# Side-chain changes in a minibinder against an aminoacyl-tRNA synthetase anticodon-binding domain protein

Target, an aminoacyl-tRNA synthetase class I anticodon-binding domain-containing protein from Burkholderiaceae: MRDKAKFAEDVRNHVCNVLLSEGMIDLAFDAKLTCDEVLDTLQPLLTRNTPFRAQTLLHSALADPRRTLDVLDSTLSTLKQLPQWHASALQDAVTQAAALHEIAAPNAHVICKCWMLFGPSPLNVYSCMQALGRDSVCRRCEAVLESFRSNLMVS

Starting binder, 69 residues: MIKYDIIMKLGQYVFDVHIEVDEERGKAYIEAEYGDYVEEVVYDIDSPNVADYLAKFVIVKLVDKIARN

Predicted structure:
């Protein structure tokens, strides 16, 4: 009890190890992260973001905002009906929805990170979607789509 | 409203956690307790299934609070 800093460090390490072992390890698969980086990266993923993140989405979509809106709309429709909810199927679904609007796979990946992870991230976005589940992912996509529509209508 | 308690073991340490999820408002109210120390956080969430993961983050906030005192 005299070393409260040691206690806090031990608990933080146990939390990090549990998050990595409970399948969150797939969320960090694309990069080596320290314990602090795991905690800082994962917490925003688990919470619903606010519409103020729309400026990040607008920056990603500034080249063709109408087409980006169409991709989000098609993505949401596809995700609601996807029969298999695992990372490879999610990647294929996102890529196909973007291809309908002539957006190549690298840009589809960037768009997906914008609405799932609120910008660039070392996380595998499709592993994140798998872990959060259909309802959580679809609600998040729908909220971002509505915010994006509102920003476009102002112009 | 979903209300429940968890006893969360992290290594040798045991924490009492209380969770309330308001699905209509999309909010999780999470309180973690260790001895006489308590930490409570409110999160905006889009599904109740993330609340147990977020409880671990409340525990991190709690132990950081203990370390400052």

The site is mostly helical. At one end, target Phe7 and Val11 meet the binder's sheet, with Lys4, Asp10, Arg12 and His14 nearby. In the middle, target Val15, Leu19, Leu39, Leu42 and Leu46 form a hydrophobic bed for the binder's helix. At the other end, target Arg48, Ser136, Arg139 and Arg140 face a binder loop.

All structures and binding outcomes here come from computation, not from experiment. Each trial changes the binder and is compared with the parent sequence, the best design up to that point.

## Trial 1

Changing leucine 10 to lysine and leucine 54 to isoleucine weakens predicted binding. On the first strand, Leu10 packs against target His14 and Val15, whereas lysine reaches only His14. Helix position 54 keeps its contact with target Leu46, but binder Tyr13 loses target Asp10 and Val11. Reduced hydrophobic packing may be responsible, although the two changes cannot be separated.

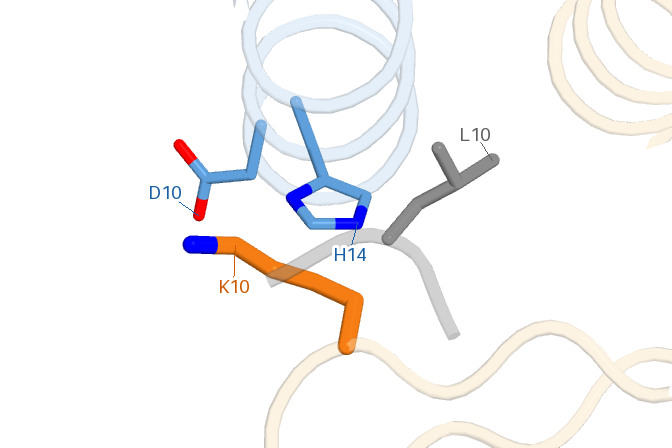
Leucine 10 to lysine near target Asp10 and His14, with the old binder laid onto the new pose; old side chains are gray, new ones orange and target residues blue. Each close-up shows one of several predicted models, with close polar atoms joined by dashes; the description keeps to bonds found in a majority of the models.

## Trial 2

With valine 63 to isoleucine and aspartate 64 to phenylalanine, predicted binding is much weaker. In the parent's helix, Val63 fits against target Phe7, Ala8 and Val11, and Asp64 forms a salt bridge with target Arg12. The variant cannot be placed reliably, so its contacts are unknown. Added bulk and the lost charge are both plausible causes.

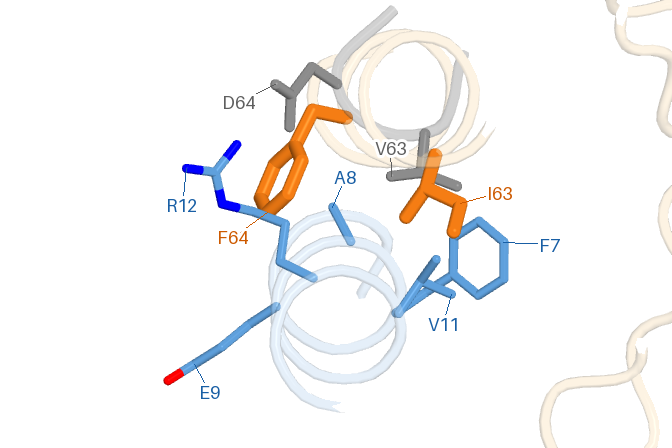
Valine 63 to isoleucine and aspartate 64 to phenylalanine, laid onto the parent's pose near target Phe7, Ala8, Val11 and Arg12.

## Trial 3

Isoleucine 45 to histidine gives weaker predicted binding. This loop residue trades a backbone hydrogen bond to target Arg48 for packing on target Leu46. Binder Gly26 also loses its bond to Arg48, and binder Asp46 its salt bridge with target Arg140. The ring may shift the loop away from its polar partners.

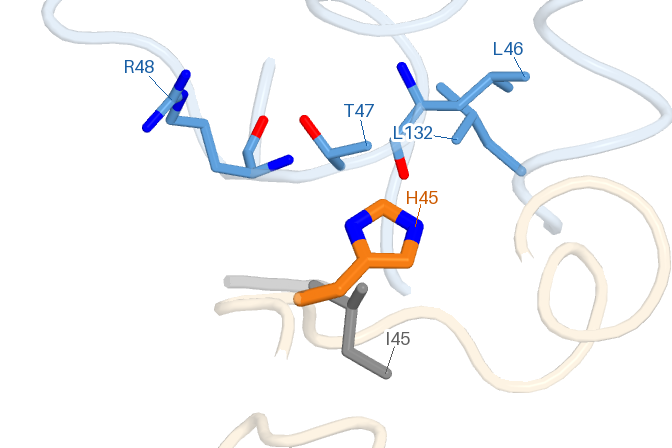
Isoleucine 45 to histidine beside target Leu46, Thr47, Arg48 and Leu132.

## Trial 4

Predicted binding is weaker after changing tyrosine 13 to phenylalanine and valine 60 to glutamate. Phe13, on the second strand, retains the ring's packing but has no hydroxyl to bond with target Asp10. In the helix, Glu60 gains a salt bridge with target Arg12 and loses target Val15. A carboxylate beside hydrophobic target Leu39 may cost more than the bridge returns.

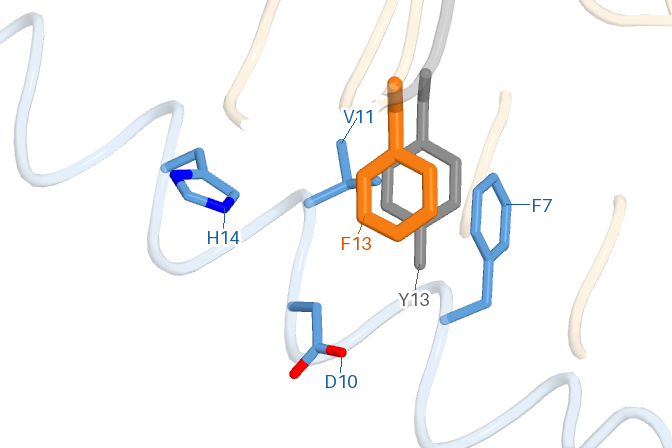
Tyrosine 13 to phenylalanine among target Phe7, Asp10, Val11 and His14.

## Trial 5

Leucine 10 to histidine with phenylalanine 57 to tyrosine leaves predicted binding about the same. His10 keeps the leucine's packing and adds a hydrogen bond to target His14. Mid-helix, Tyr57 bonds to the target backbone at Leu39 and Gln43 but gives up packing on Leu19 and Leu42. Polar gains may offset hydrophobic losses, and the parent sequence stays.

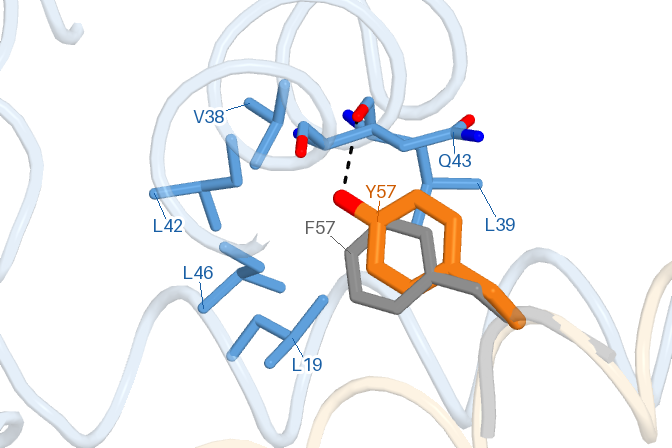
Phenylalanine 57 to tyrosine among target Leu19, Leu39, Leu42, Gln43 and Leu46.

## Trial 6

Changing valine 50 to proline and alanine 67 to leucine results in weaker predicted binding. Leu67 packs on target Lys4, Ala5 and Ala8, which alanine only grazes. Near the start of the helix, however, Pro50 loses valine's hold on target Leu46 and Leu132, and binder Asp46 parts from target Arg139 and Arg140. Loosening this end may outweigh the gain at the other.

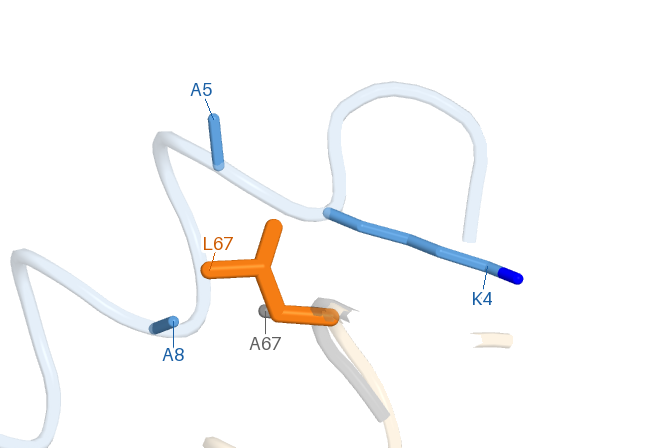
Alanine 67 to leucine beside target Lys4, Ala5 and Ala8, with the old binder laid onto the new pose.

## Trial 7

For leucine 54 to lysine, predicted binding is weaker. Lysine still packs on target Leu46, but binder Tyr43 leaves target Thr47, and binder Gly26 and Asp44 lose backbone bonds to target Arg48. Leucine's shape may help seat this region, which would also fit the result with isoleucine in trial 1.

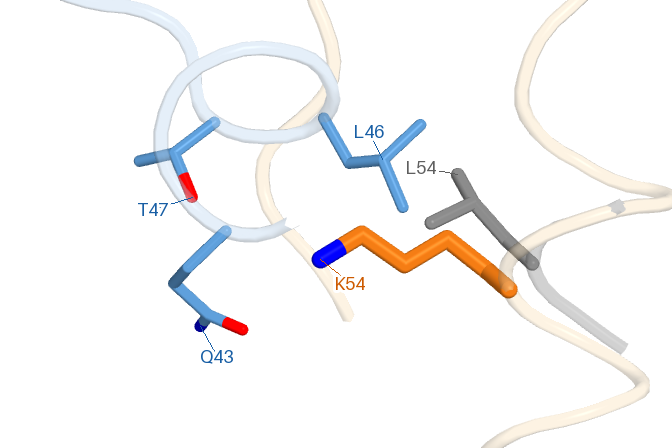
Leucine 54 to lysine near target Gln43, Leu46 and Thr47.

## Trial 8

Aspartate 44 to serine makes essentially no difference to predicted binding. This fourth-strand residue stops packing on target Arg48 but keeps the hydrogen bond between their backbones, which needs no particular side chain. The acid therefore appears dispensable. The change is not carried forward.

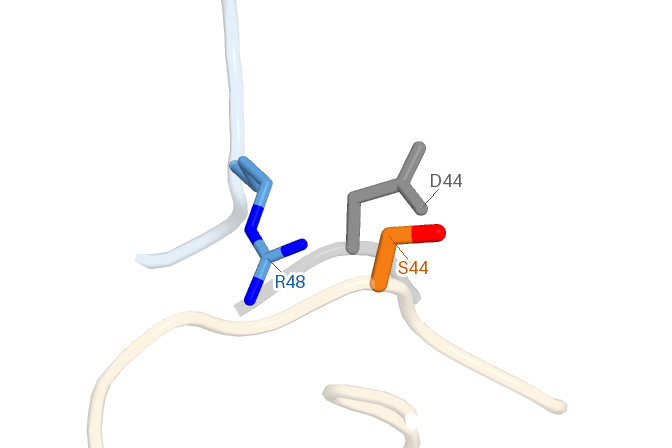
Aspartate 44 to serine beside target Arg48.

## Trial 9

Together, glycine 11 to histidine and serine 47 to histidine weaken predicted binding. Both lie in loops. His11 gains contact with target Asp10 and His14, while binder Tyr13 loses Asp10. His47 gives up serine's packing on target Ser136 and only brushes Arg139. Either loop may accommodate a ring poorly.

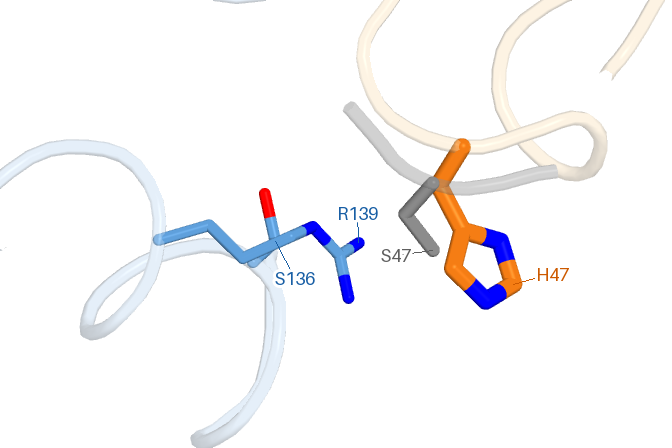
Serine 47 to histidine near target Ser136 and Arg139.

## Trial 10

Predicted binding becomes much weaker on changing glycine 11 to leucine. The glycine scarcely meets target His14, and the variant has no dependable pose, so contacts do not explain the loss. The loop may need a backbone conformation that glycine adopts easily, an inference also consistent with trial 9.

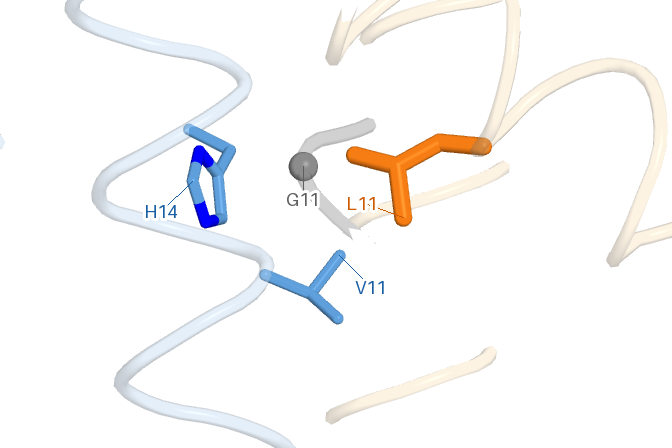
Glycine 11 to leucine, laid onto the parent's pose near target Val11 and His14.

## Trial 11

With asparagine 49 to tyrosine, predicted binding is stronger. At the start of the helix, a hydrogen bond to the backbone of target Leu132 gives way to packing on target Gly133, and binder Ser47 now packs on Leu132. Glycine leaves its backbone exposed, which may suit a flat ring well enough to offset some lost contact with target Arg48 and Arg12. This variant becomes the parent sequence.

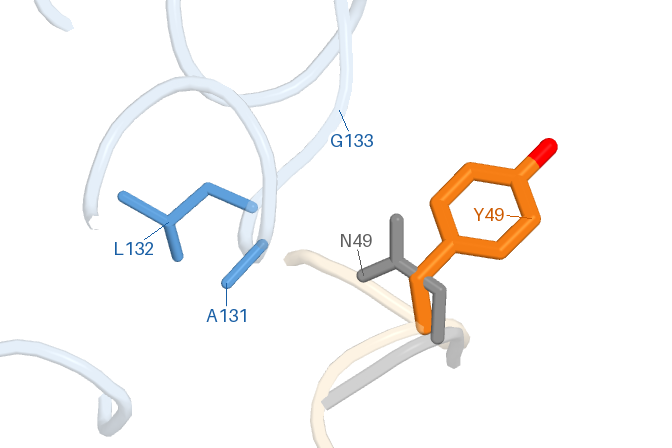
Asparagine 49 to tyrosine beside target Ala131, Leu132 and Gly133.

## Trial 12

Changing leucine 10 to tyrosine and tyrosine 53 to isoleucine strengthens predicted binding. Tyr10 keeps target His14 and Val15 and extends to Val18. In the helix, Ile53 retains target Leu46 but gives up Leu19, Met24, Ala131 and a hydrogen bond to Glu22. Binder Lys56 now packs on Leu19 and forms a salt bridge with Glu22, perhaps using room the ring has vacated. Neither change can be credited alone, and both enter the parent sequence.

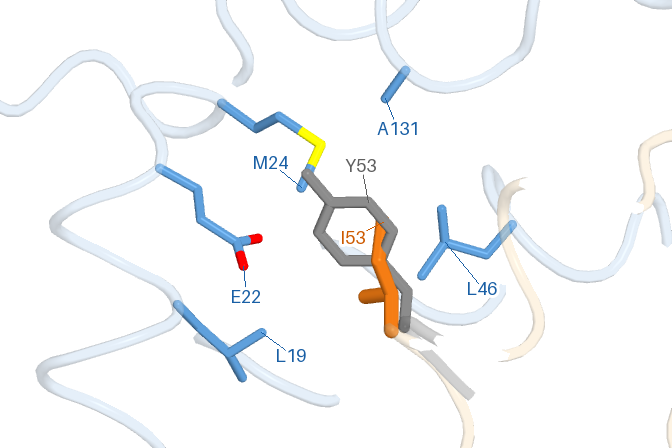
Tyrosine 53 to isoleucine among target Leu19, Glu22, Met24, Leu46 and Ala131.

## Trial 13

Lysine 56 to glutamate with aspartate 64 to serine gives much weaker predicted binding. Glu56 loses the salt bridge with target Glu22 and most of lysine's packing on Val18 and Leu19. Ser64 offers target Arg12 only a neutral hydrogen bond. The loss of both charge pairs, with possible repulsion from Glu22, is a likely explanation.

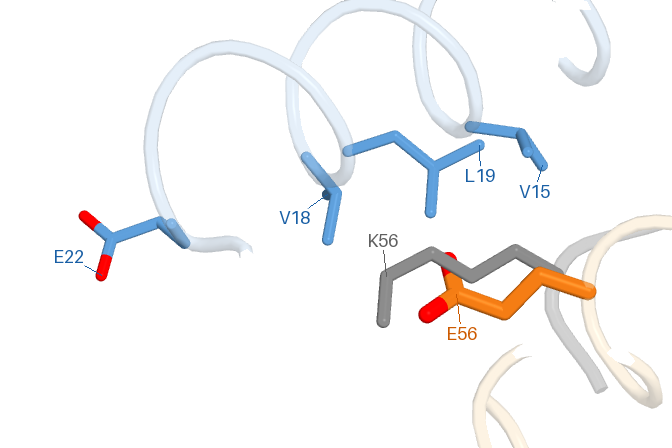
Lysine 56 to glutamate near target Val15, Val18, Leu19 and Glu22.

## Trial 14

After isoleucine 53 to tyrosine and asparagine 69 to aspartate, predicted binding is much weaker. The restored ring adds packing on target Met24, but the binder's last residue loses its backbone bond to target Lys4. Binder Asp46 and Ser47 also lose their bonds to target Ser136 and Leu132. Isoleucine may fit better at 53, but the second change leaves this unsettled.

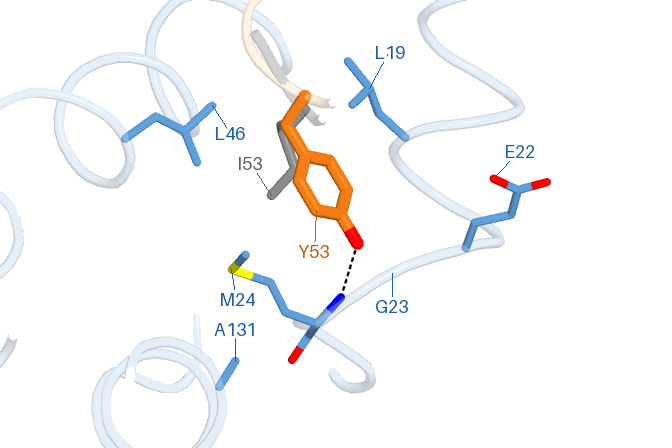
Isoleucine 53 to tyrosine among target Leu19, Glu22, Met24, Leu46 and Ala131.

## Trial 15

Predicted binding is much weaker with tyrosine 43 to methionine and aspartate 64 to asparagine. On the fourth strand, Met43 contacts target Leu46 instead of Thr47, and binder Tyr49 leaves target Gly133. Asn64 reduces the salt bridge with target Arg12 to a hydrogen bond. Either the missing ring or the missing charge could contribute.

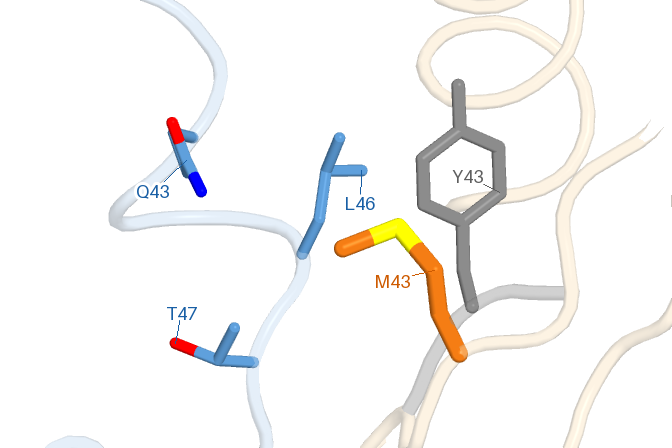
Tyrosine 43 to methionine near target Gln43, Leu46 and Thr47.

## Trial 16

Tyrosine 13 to leucine greatly weakens predicted binding. Leucine keeps target Phe7 but misses Val11, and binder Phe15 loses Phe7. Contacts with target Arg48 return, while bonds to target Ser136 and Leu132 disappear. The tyrosine may help position the whole sheet against the target.

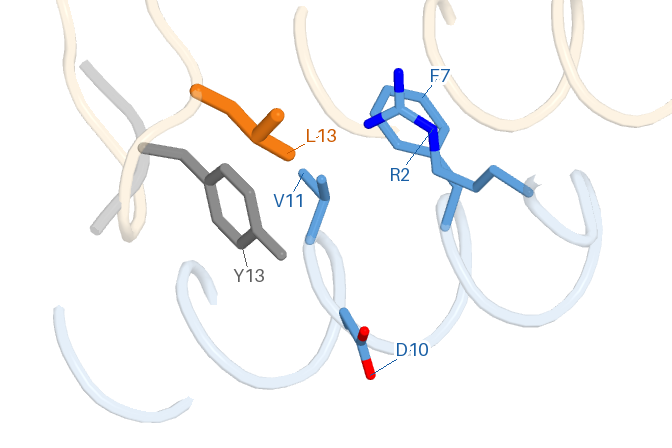
Tyrosine 13 to leucine near target Phe7, Asp10 and Val11.

## Trial 17

Changing tyrosine 43 to leucine yields much weaker predicted binding. Like methionine, leucine meets target Leu46 instead of Thr47. Binder Asp46, Ser47 and Tyr49 lose contacts with target Ser136, Leu132 and Gly133, respectively. This single change suggests that the tyrosine supports the adjoining loop in a way these aliphatic side chains do not.

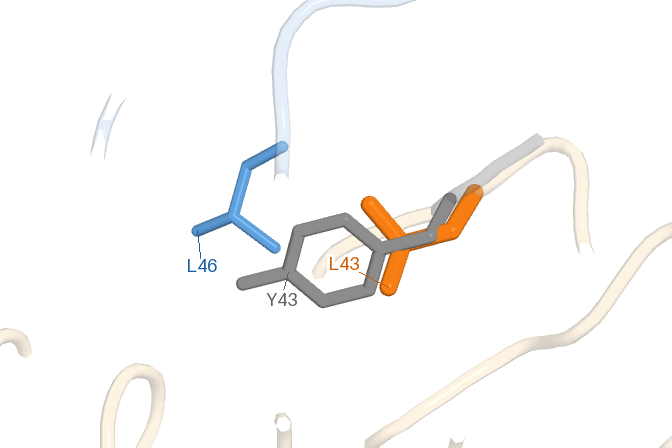
Tyrosine 43 to leucine beside target Leu46, with the old binder laid onto the new pose.

## Trial 18

For valine 60 to isoleucine with isoleucine 66 to phenylalanine, predicted binding is much weaker. Both helix positions keep their target partners: Arg12, Val15 and Leu39 for the first, Lys4 and Phe7 for the second. Binder Tyr37 loses a hydrogen bond to Lys4. Crowding is possible, but the contacts do not account for so large an effect.

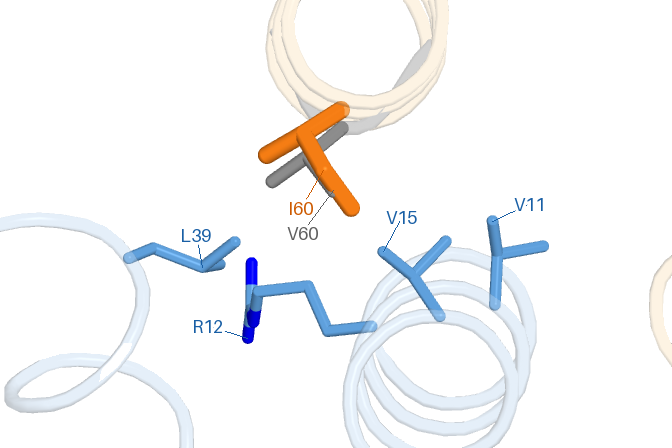
Valine 60 to isoleucine among target Val11, Arg12, Val15 and Leu39.

## Trial 19

Aspartate 46 to lysine and isoleucine 59 to tyrosine make predicted binding much weaker. In the parent, Asp46 packs on target Arg48, hydrogen-bonds to Ser136 and Arg139, and forms a salt bridge with Arg140. Ile59 lies only loosely near target Val11 and Val15. The variant's placement is too uncertain to read. A positive charge among arginines is a plausible cause, though the bulkier helix residue may also interfere.

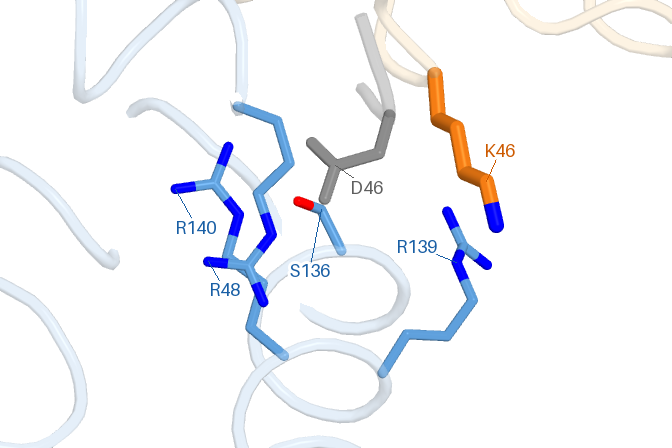
Aspartate 46 to lysine, laid onto the parent's pose near target Arg48, Ser136, Arg139 and Arg140.

## The final design

The best design comes from trial 12 and differs from the start by Tyr10, Tyr49 and Ile53. Its predicted binding is much stronger than that of the starting binder, and its interface is modelled with confidence.

Final sequence: MIKYDIIMKYGQYVFDVHIEVDEERGKAYIEAEYGDYVEEVVYDIDSPYVADILAKFVIVKLVDKIARN

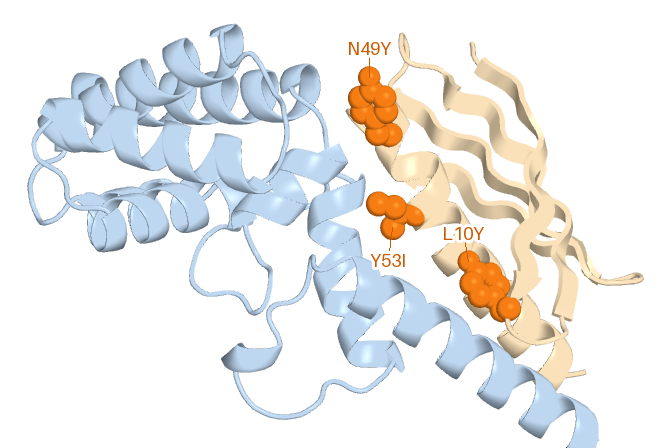
The final complex, with the target pale blue, the binder pale orange and side chains that differ from the start as orange spheres.

## What this target wants from a binder

The predictions favor a hydrophobic helix face, with binder Val50, Ile53 and Leu54 on target Leu46, Phe57 among the target's leucines, and compact valines at 60 and 63. Aromatic residues surround it. The clearest evidence supports binder Tyr13 on target Phe7 and Val11, Tyr43 on target Thr47, and Tyr49 on target Gly133. Binder Tyr10, over target His14, Val15 and Val18, is favored in combination with Ile53.

Complementary charges also appear preferred, although they are only ever changed alongside another position: binder Asp46 with target Arg140, Lys56 with target Glu22, and Asp64 with target Arg12. Binder position 44 tolerates serine, apparently because its bond runs through the backbone.

The predictions argue against replacing binder Gly11, putting histidine at 45 or lysine at 54, and exchanging the tyrosines at 13 and 43 for aliphatic residues. More tentatively, they disfavor removing the paired charges or enlarging side chains along the second half of the helix. Added contacts alone are a poor guide, since several variants gain them locally, lose others elsewhere and are predicted to bind more weakly.